The target is an orphan protein from Gammaproteobacteria, possibly a single domain of it.

Target sequence: MELYKQEFGQNFDLGFDFKDHPYLIDKSWHNDQCPSFYFKVGEQYYVLWVDYADVEQREEDTPRYVIVEAINEGTSELPEVYAGGGKIVFECEGYTDLKLFLACSQQSHVTH

Starting nanobody, numbered sequentially along the chain: EVQLVESGGGLVQAGGSLRLSCVASGILIGPLLMAWYRQPPGNERDWVATIYYSLTDYADSVKGRFTVSRDNAKNTLYLQMNSLEPEDTATYYCWDVDNKIWGQGTLVTVSS

The predicted pose of the binder on its target:
């Protein structure tokens, strides 16, 4: 069972199929407000927060999906990735916008 | 001028608790990405926790013991520190991630 379901419940709804985004690494923890994941684009790490679909279950009126620059305090082989390495880079309510952002981010480093 | 002023530090025995405050002036912290850092004696500043609205992330060394929060009406960021250990001894700083502004710091000393 996926880590976010262990931490937030078997029926937690991300609003997307986690298997469609295999580059997302689950870092969810039950004492946080919602599930979280990290991913990498080039050398830069990011954290994605995924809040509840139902706004009444959210603690504040924030968008469902928020992406922030992150830092890796571990190694590339054993990452320890935390939010707070920089700024909020994207936020949206619907998966359609999230999907486009993630797809573009995974392709943007092709020209390196 | 934007200022962040930490308070609430002091001497506490291992296993004890402290609540740090960071009062902001010149800017509203509610929509900001805010963080706590700490600098152990003779060491670099280490990230502790990040907050954006109700979304939080914590360093592994403080998970389950520390809670970051804020009160927008008082324009104040908090760090509740429970089950303190000697290795938590440090000067604690609040950090406005968006505007890159540090507070002046408050010293926490945890004795065994």

All structures here are computed, and every effect on binding is a prediction from the modelled interface rather than a measurement.

Q: What do the substitutions Y52W and S54K in the nanobody's CDR2 do together?

A: Predicted affinity falls steeply. In the starting design, Tyr52 rests against the target's Val66 and Ile88 and hydrogen bonds to its Glu91, while Ser54 lies against the target's Glu59 and Glu60. The mutant has no reliable pose. Tryptophan lacks the tyrosine hydroxyl and both new side chains are larger, so either could be responsible.

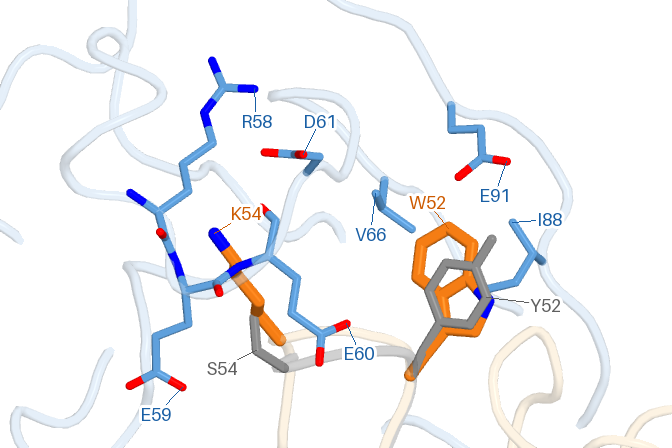
Y52W and S54K overlaid on the earlier pose near target Glu59, Glu60, Val66, Ile88 and Glu91, with old side chains gray, new ones orange and target residues blue. The close-ups each come from a single predicted structure, whose polar contacts are dashed; some don't hold up in repeat predictions, and the text doesn't count them.

Q: What about L28D in CDR1 combined with Y53R in CDR2?

A: This mutant is a much better predicted binder and becomes the best design so far. Position 28 makes no lasting target contact before or after. Arg53 lies against the target's Glu60 and Thr62, as the tyrosine did. Elsewhere, binder Thr56 gains a hydrogen bond to target Asp32, binder Leu33 leaves target Ile88, and binder Asp60 loses packing and a hydrogen bond with target Tyr82.

A positive charge may suit this acidic loop, although Arg53 forms no salt bridge. Neither substitution can be credited alone, and both are carried forward.

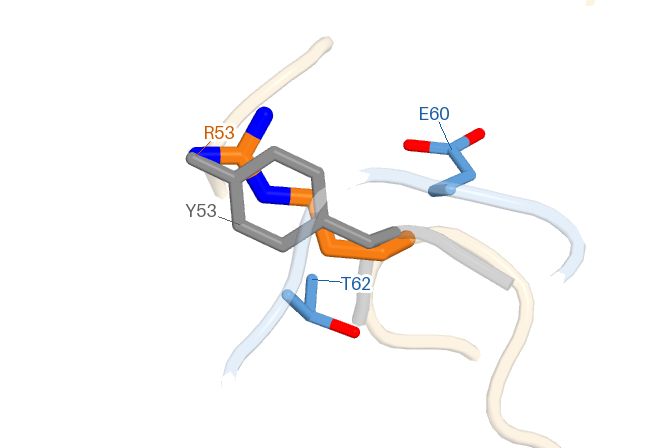
Y53R beside target Glu60 and Thr62.

Q: How does L55G in CDR2 compare with the best design so far?

A: It is a far poorer predicted binder. Leu55 packs against the target's Trp49 and Val66, and with glycine the model finds no dependable placement for the nanobody. Removing the side chain probably leaves this hydrophobic patch unfilled and loosens the loop.

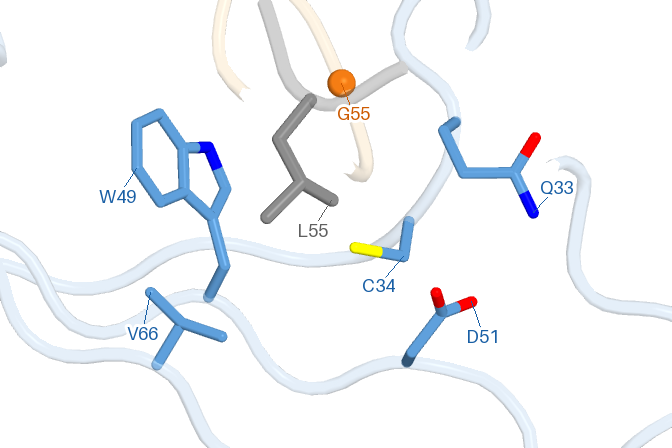
L55G overlaid on the earlier pose near target Trp49 and Val66.

Q: What follows from D57Q, also in CDR2?

A: Predicted affinity drops sharply, and the pose becomes uncertain. Binder Asp57 forms a salt bridge with target Lys27, touches target Ala83 and hydrogen bonds to its backbone. Glutamine removes an unfavorable approach to the target's Asp32, but it is longer and cannot make the salt bridge. The short, negative side chain appears to be worth the nearby repulsion.

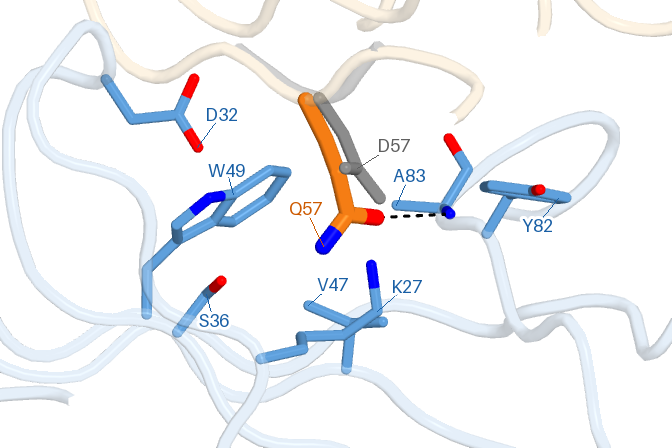
D57Q with target Lys27, Asp32 and Ala83.

Q: How does the nanobody fare with L55R?

A: The mutant is a much poorer predicted binder. Arg55 keeps the leucine's contacts with target Trp49 and Val66, and adds a salt bridge to target Asp51 and hydrogen bonds to target Thr62 and the Pro63 backbone. Binder Tyr52 now touches Trp49, while binder Thr56 loses its backbone hydrogen bond to that residue.

The added contacts do not explain the result. One possibility is that the site favors a compact hydrophobic group, and that fitting arginine disturbs the neighboring backbone.

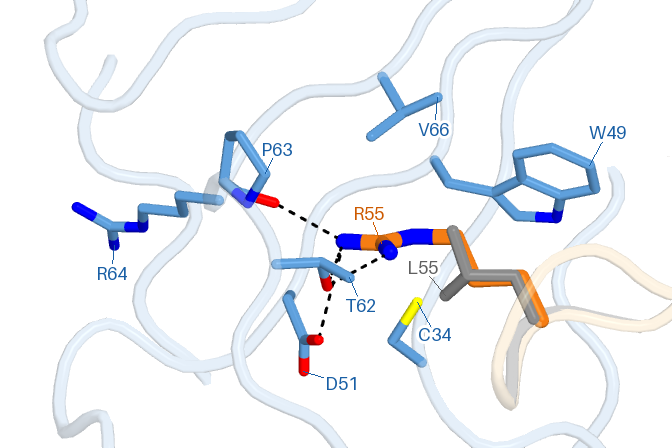
L55R among target Trp49, Asp51, Thr62, Pro63 and Val66.

Q: What happens with L33W in CDR1 and T50V in CDR2?

A: Predicted affinity falls a long way, and no trustworthy pose emerges. Leu33 only grazes the target's Val68, Gly84, Gly86 and Lys87, while Thr50 touches target Ala83 and hydrogen bonds to its backbone. Valine has threonine's shape without its hydroxyl, and tryptophan may crowd the target's loop, but the two effects cannot be separated.

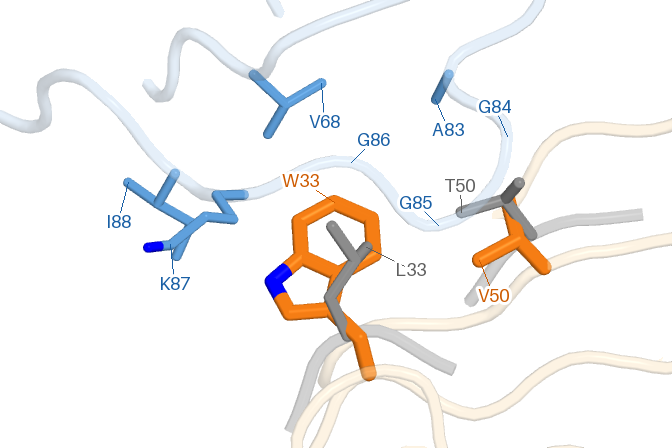
L33W and T50V near target Val68, Ala83, Gly86 and Lys87.

Q: And if L33I is paired with S54F?

A: The result is a far poorer predicted binder with no settled pose. Isoleucine changes the branching at a position that only brushes the target. Phenylalanine puts a large nonpolar ring where Ser54 meets the target's Glu59 and Glu60. That looks the harsher change, though neither is tested alone.

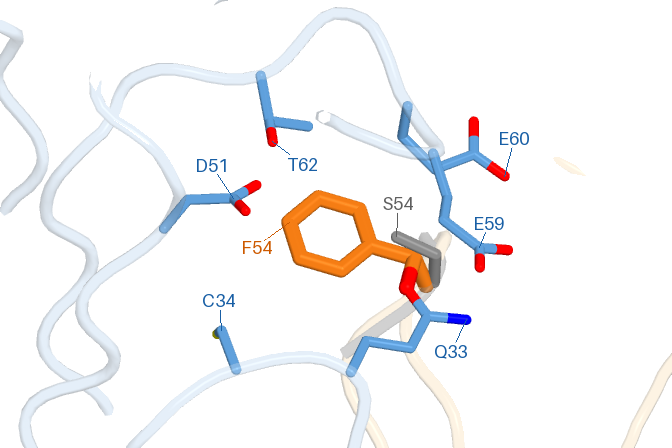
S54F beside target Glu59 and Glu60.

Q: What is the effect of A59L, at the end of CDR2?

A: Predicted affinity falls. Ala59 hardly reaches the target's Tyr82, whereas leucine packs against it. Binder Tyr52 also gains packing on target Glu91, and binder Ser54 loses its contact with target Glu59. These changes offer no clear reason for the decline, but extra hydrophobic contact at position 59 does not appear to pay.

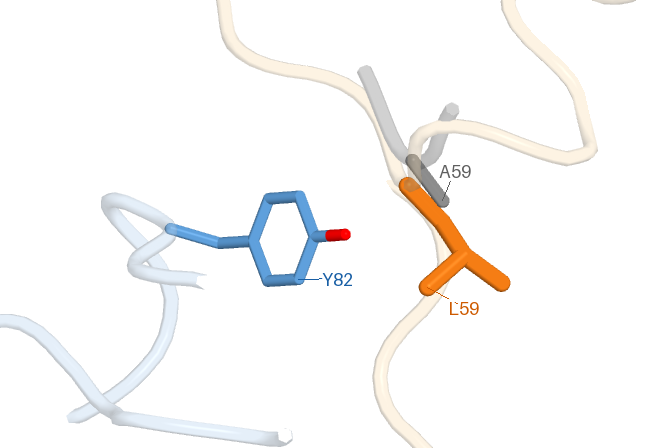
A59L next to target Tyr82.

Q: What does S54K do by itself?

A: It lowers predicted affinity greatly and leaves the pose unresolved. Lysine might seem a natural partner for the target's Glu59 and Glu60, which the serine touches, but there may be too little room for a long side chain. This substitution could account for the first mutant's result, so the effect of Y52W remains unknown.

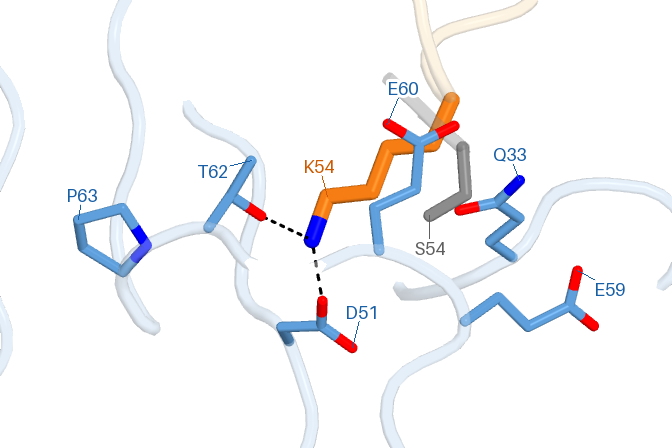
S54K near target Asp51, Glu59, Glu60 and Thr62.

Q: How do R53S and D57K perform together in CDR2?

A: They give a much poorer predicted binder that cannot be placed with confidence. Serine removes the long, positive side chain lying against target Glu60 and Thr62. Lys57 puts a positive charge where aspartate paired with target Lys27. Repulsion there would fit the D57Q result, but losing Arg53 may contribute too.

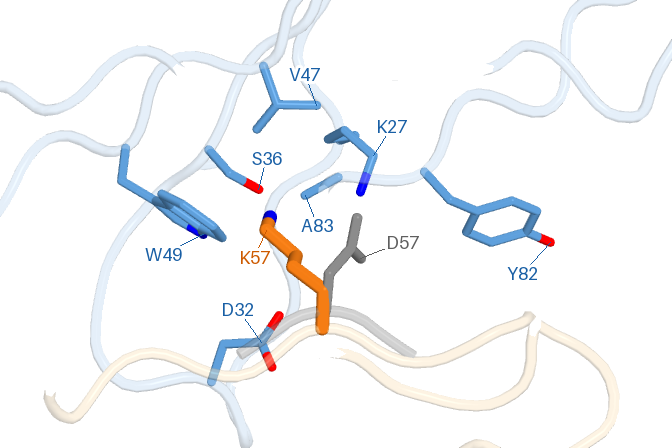
D57K overlaid on the earlier pose near target Lys27, Asp32 and Ala83.

Q: What does A59K do to the interface?

A: Predicted affinity rises, and this mutant becomes the best design so far. Where alanine only skimmed target Tyr82, Lys59 forms a salt bridge with target Glu73. The binder's framework Asp46 now also lies near Glu73, a like-charge pairing, and binder Tyr52 gains packing on target Glu91.

That Tyr52 contact also appeared with A59L, so the salt bridge is the likelier source of the gain. A59K is carried forward with L28D and Y53R.

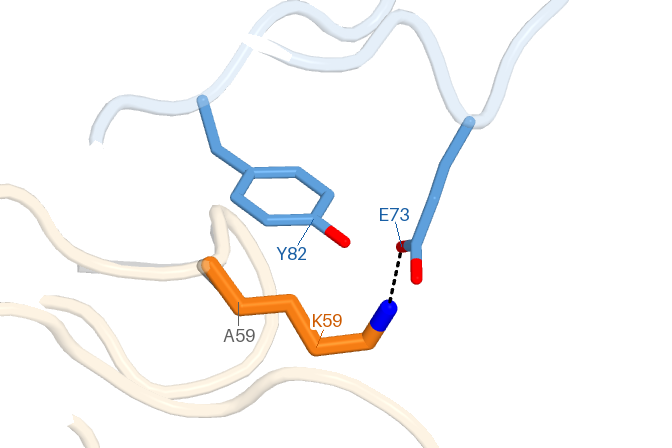
A59K with target Glu73 and Tyr82.

Q: What comes of combining Y52F and D57T?

A: Predicted affinity falls heavily, with no credible pose. Tyr52 now packs against the target's Trp49, Val66, Ile88 and Glu91, and phenylalanine keeps the ring but cannot hydrogen bond to Glu91. Threonine at 57 gives up the charge that pairs with target Lys27. Each removes a polar anchor, and their shares of the loss are unknown.

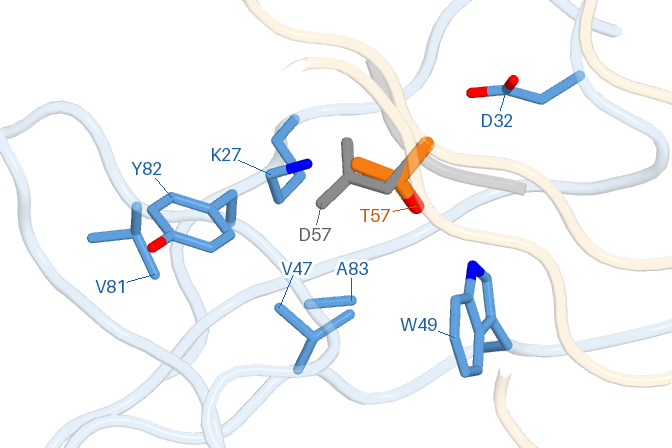
D57T overlaid on the earlier pose near target Lys27 and Ala83.

Q: How does the CDR2 pair T56I and Y58E fare?

A: This is a far poorer predicted binder. Thr56 hydrogen bonds to target Asp32 and makes a backbone hydrogen bond with target Trp49, while isoleucine only brushes both. Tyr58 packs on target Trp29, but glutamate scarcely touches it or target Tyr82. Binder Asp57 gains contact with Tyr82, and binder Tyr52 loses its packing on target Glu91. The lost hydrogen bonds and aromatic contact are both plausible causes.

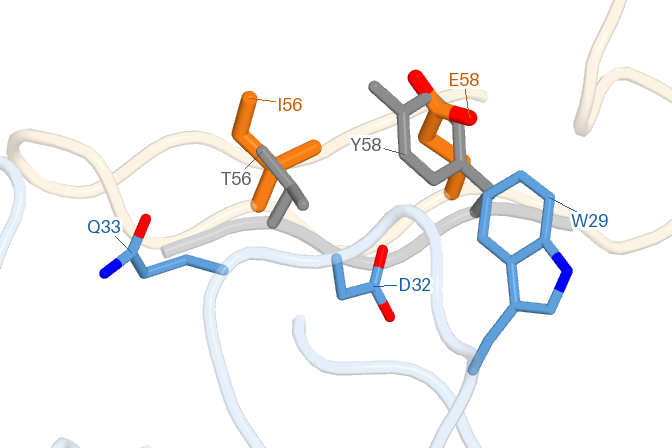
T56I and Y58E near target Trp29, Asp32 and Gln33.

Q: What about T56D and Y58S at the same positions?

A: Predicted affinity again drops steeply. Asp56 loses both of threonine's hydrogen bonds and sets a negative charge beside target Asp32. Ser58 loses target Trp29 and only grazes target Tyr82. Binder Tyr52 again loses its packing on target Glu91.

In the framework, Trp47 gains contacts with target Ile71 and Gly84, and Asp60 makes a backbone hydrogen bond with target Tyr82. These evidently do not compensate for what the two substitutions remove.

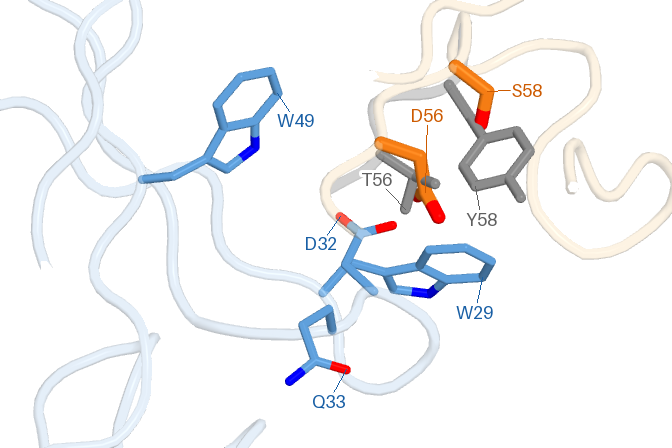
T56D and Y58S near target Trp29, Asp32 and Trp49.

Q: What results from L33R together with L55Y?

A: The mutant is a much poorer predicted binder, and its pose is unreliable. Leu33 rests on the target's Lys87, so arginine could bring like charges together. Tyrosine may be too bulky for the space Leu55 fills against target Trp49 and Val66. Either change could explain the outcome.

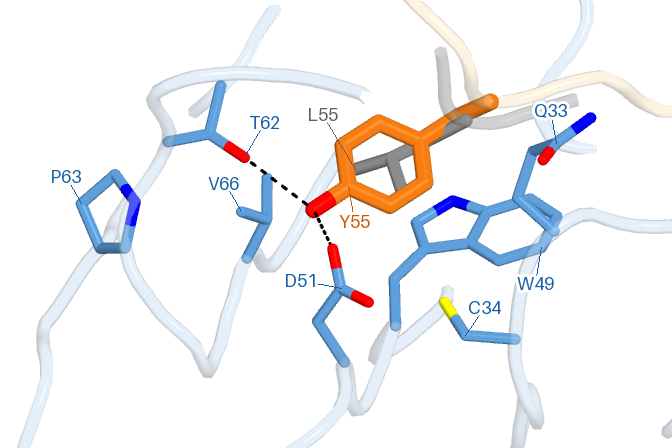
L55Y near target Trp49, Asp51 and Val66.

Q: How does the design respond to S54G?

A: Predicted affinity stays about the same, and the best design so far keeps its serine. Ser54 packs on target Glu59, whereas glycine lightly touches the target's Gln33, Glu59 and Glu60. Binder Tyr52 loses its packing on target Glu91. Taken with S54K, this suggests that smallness matters more at position 54 than serine's hydroxyl does.

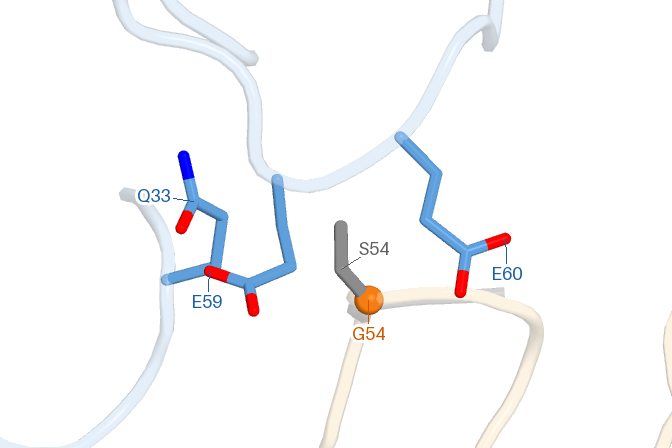
S54G beside target Gln33, Glu59 and Glu60.

Q: What does L55P do?

A: It makes a far poorer predicted binder with no convincing pose. Proline is nonpolar, but it lacks leucine's reach toward target Trp49 and Val66 and constrains the backbone. As with the other replacements here, a poor fit to the patch or a disturbed loop is the likely explanation.

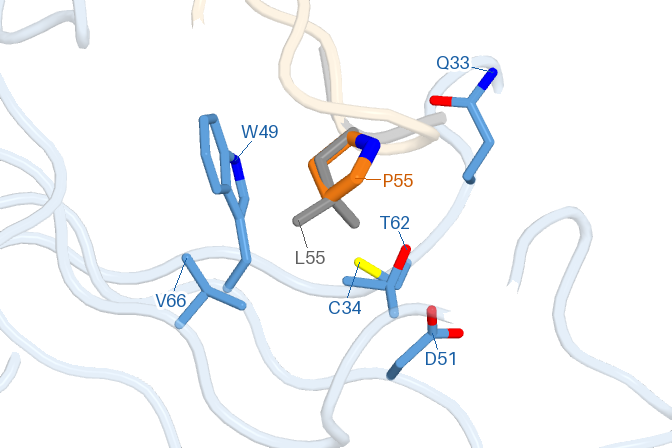
L55P near target Trp49 and Val66.

Q: What happens when T50S is combined with S54L?

A: Predicted affinity falls sharply, and the nanobody shifts on the target. Ser50 touches target Tyr82 in place of threonine's packing and hydrogen bond at target Ala83. Leu54 leaves target Glu59, packs against the target's Gln33, Cys34, Trp49 and Glu60, and forms a backbone-to-backbone hydrogen bond with Gln33.

Binder Tyr52 trades target Val66 and Ile88 for Val68. Binder Leu33 meets target Tyr82, and binder Trp47 meets target Glu73 as binder Asp46 moves away from it. The larger residue at 54 may force this rearrangement, though T50S could share the responsibility.

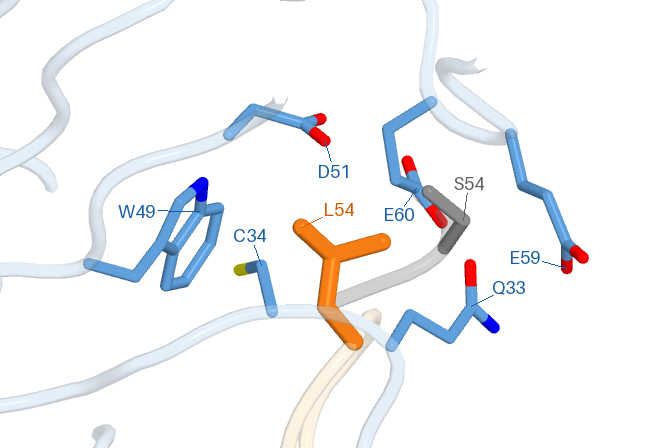
S54L among target Gln33, Cys34, Trp49 and Glu60.

The best design overall carries L28D, Y53R and A59K. It is a much better predicted binder than the starting nanobody, and its interface is modelled with confidence.

Final sequence: EVQLVESGGGLVQAGGSLRLSCVASGIDIGPLLMAWYRQPPGNERDWVATIYRSLTDYKDSVKGRFTVSRDNAKNTLYLQMNSLEPEDTATYYCWDVDNKIWGQGTLVTVSS

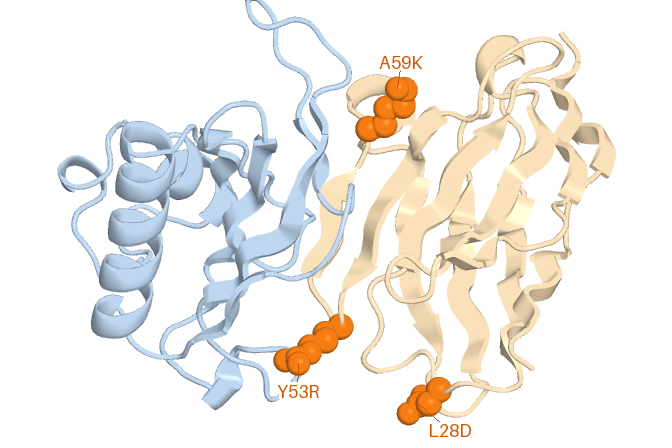
The final complex, with the target pale blue, the binder pale orange and the side chains that differ from the start as orange spheres.

The predictions favor an interface carried mainly by CDR2. Single substitutions give the clearest guidance: leucine at 55 against the target's Trp49 and Val66, aspartate at 57 for its Lys27 and Ala83 backbone, lysine at 59 for its Glu73, and serine or glycine at 54.

Paired substitutions less directly support Arg53 beside the target's acidic loop, together with Asp28. They also favor keeping Thr50 for target Ala83, Tyr52 for target Val66, Ile88 and Glu91, Thr56 for target Asp32 and Trp49, and Tyr58 for target Trp29. Binder Leu33 and Val97, with framework Trp47, Lys63 and Arg70, supply the surrounding contacts.

The predictions disfavor long or bulky side chains at 54, any of the tested replacements for Leu55, loss of the negative charge at 57, and leucine at 59. As L55R and A59L show, adding contacts does not necessarily raise predicted affinity.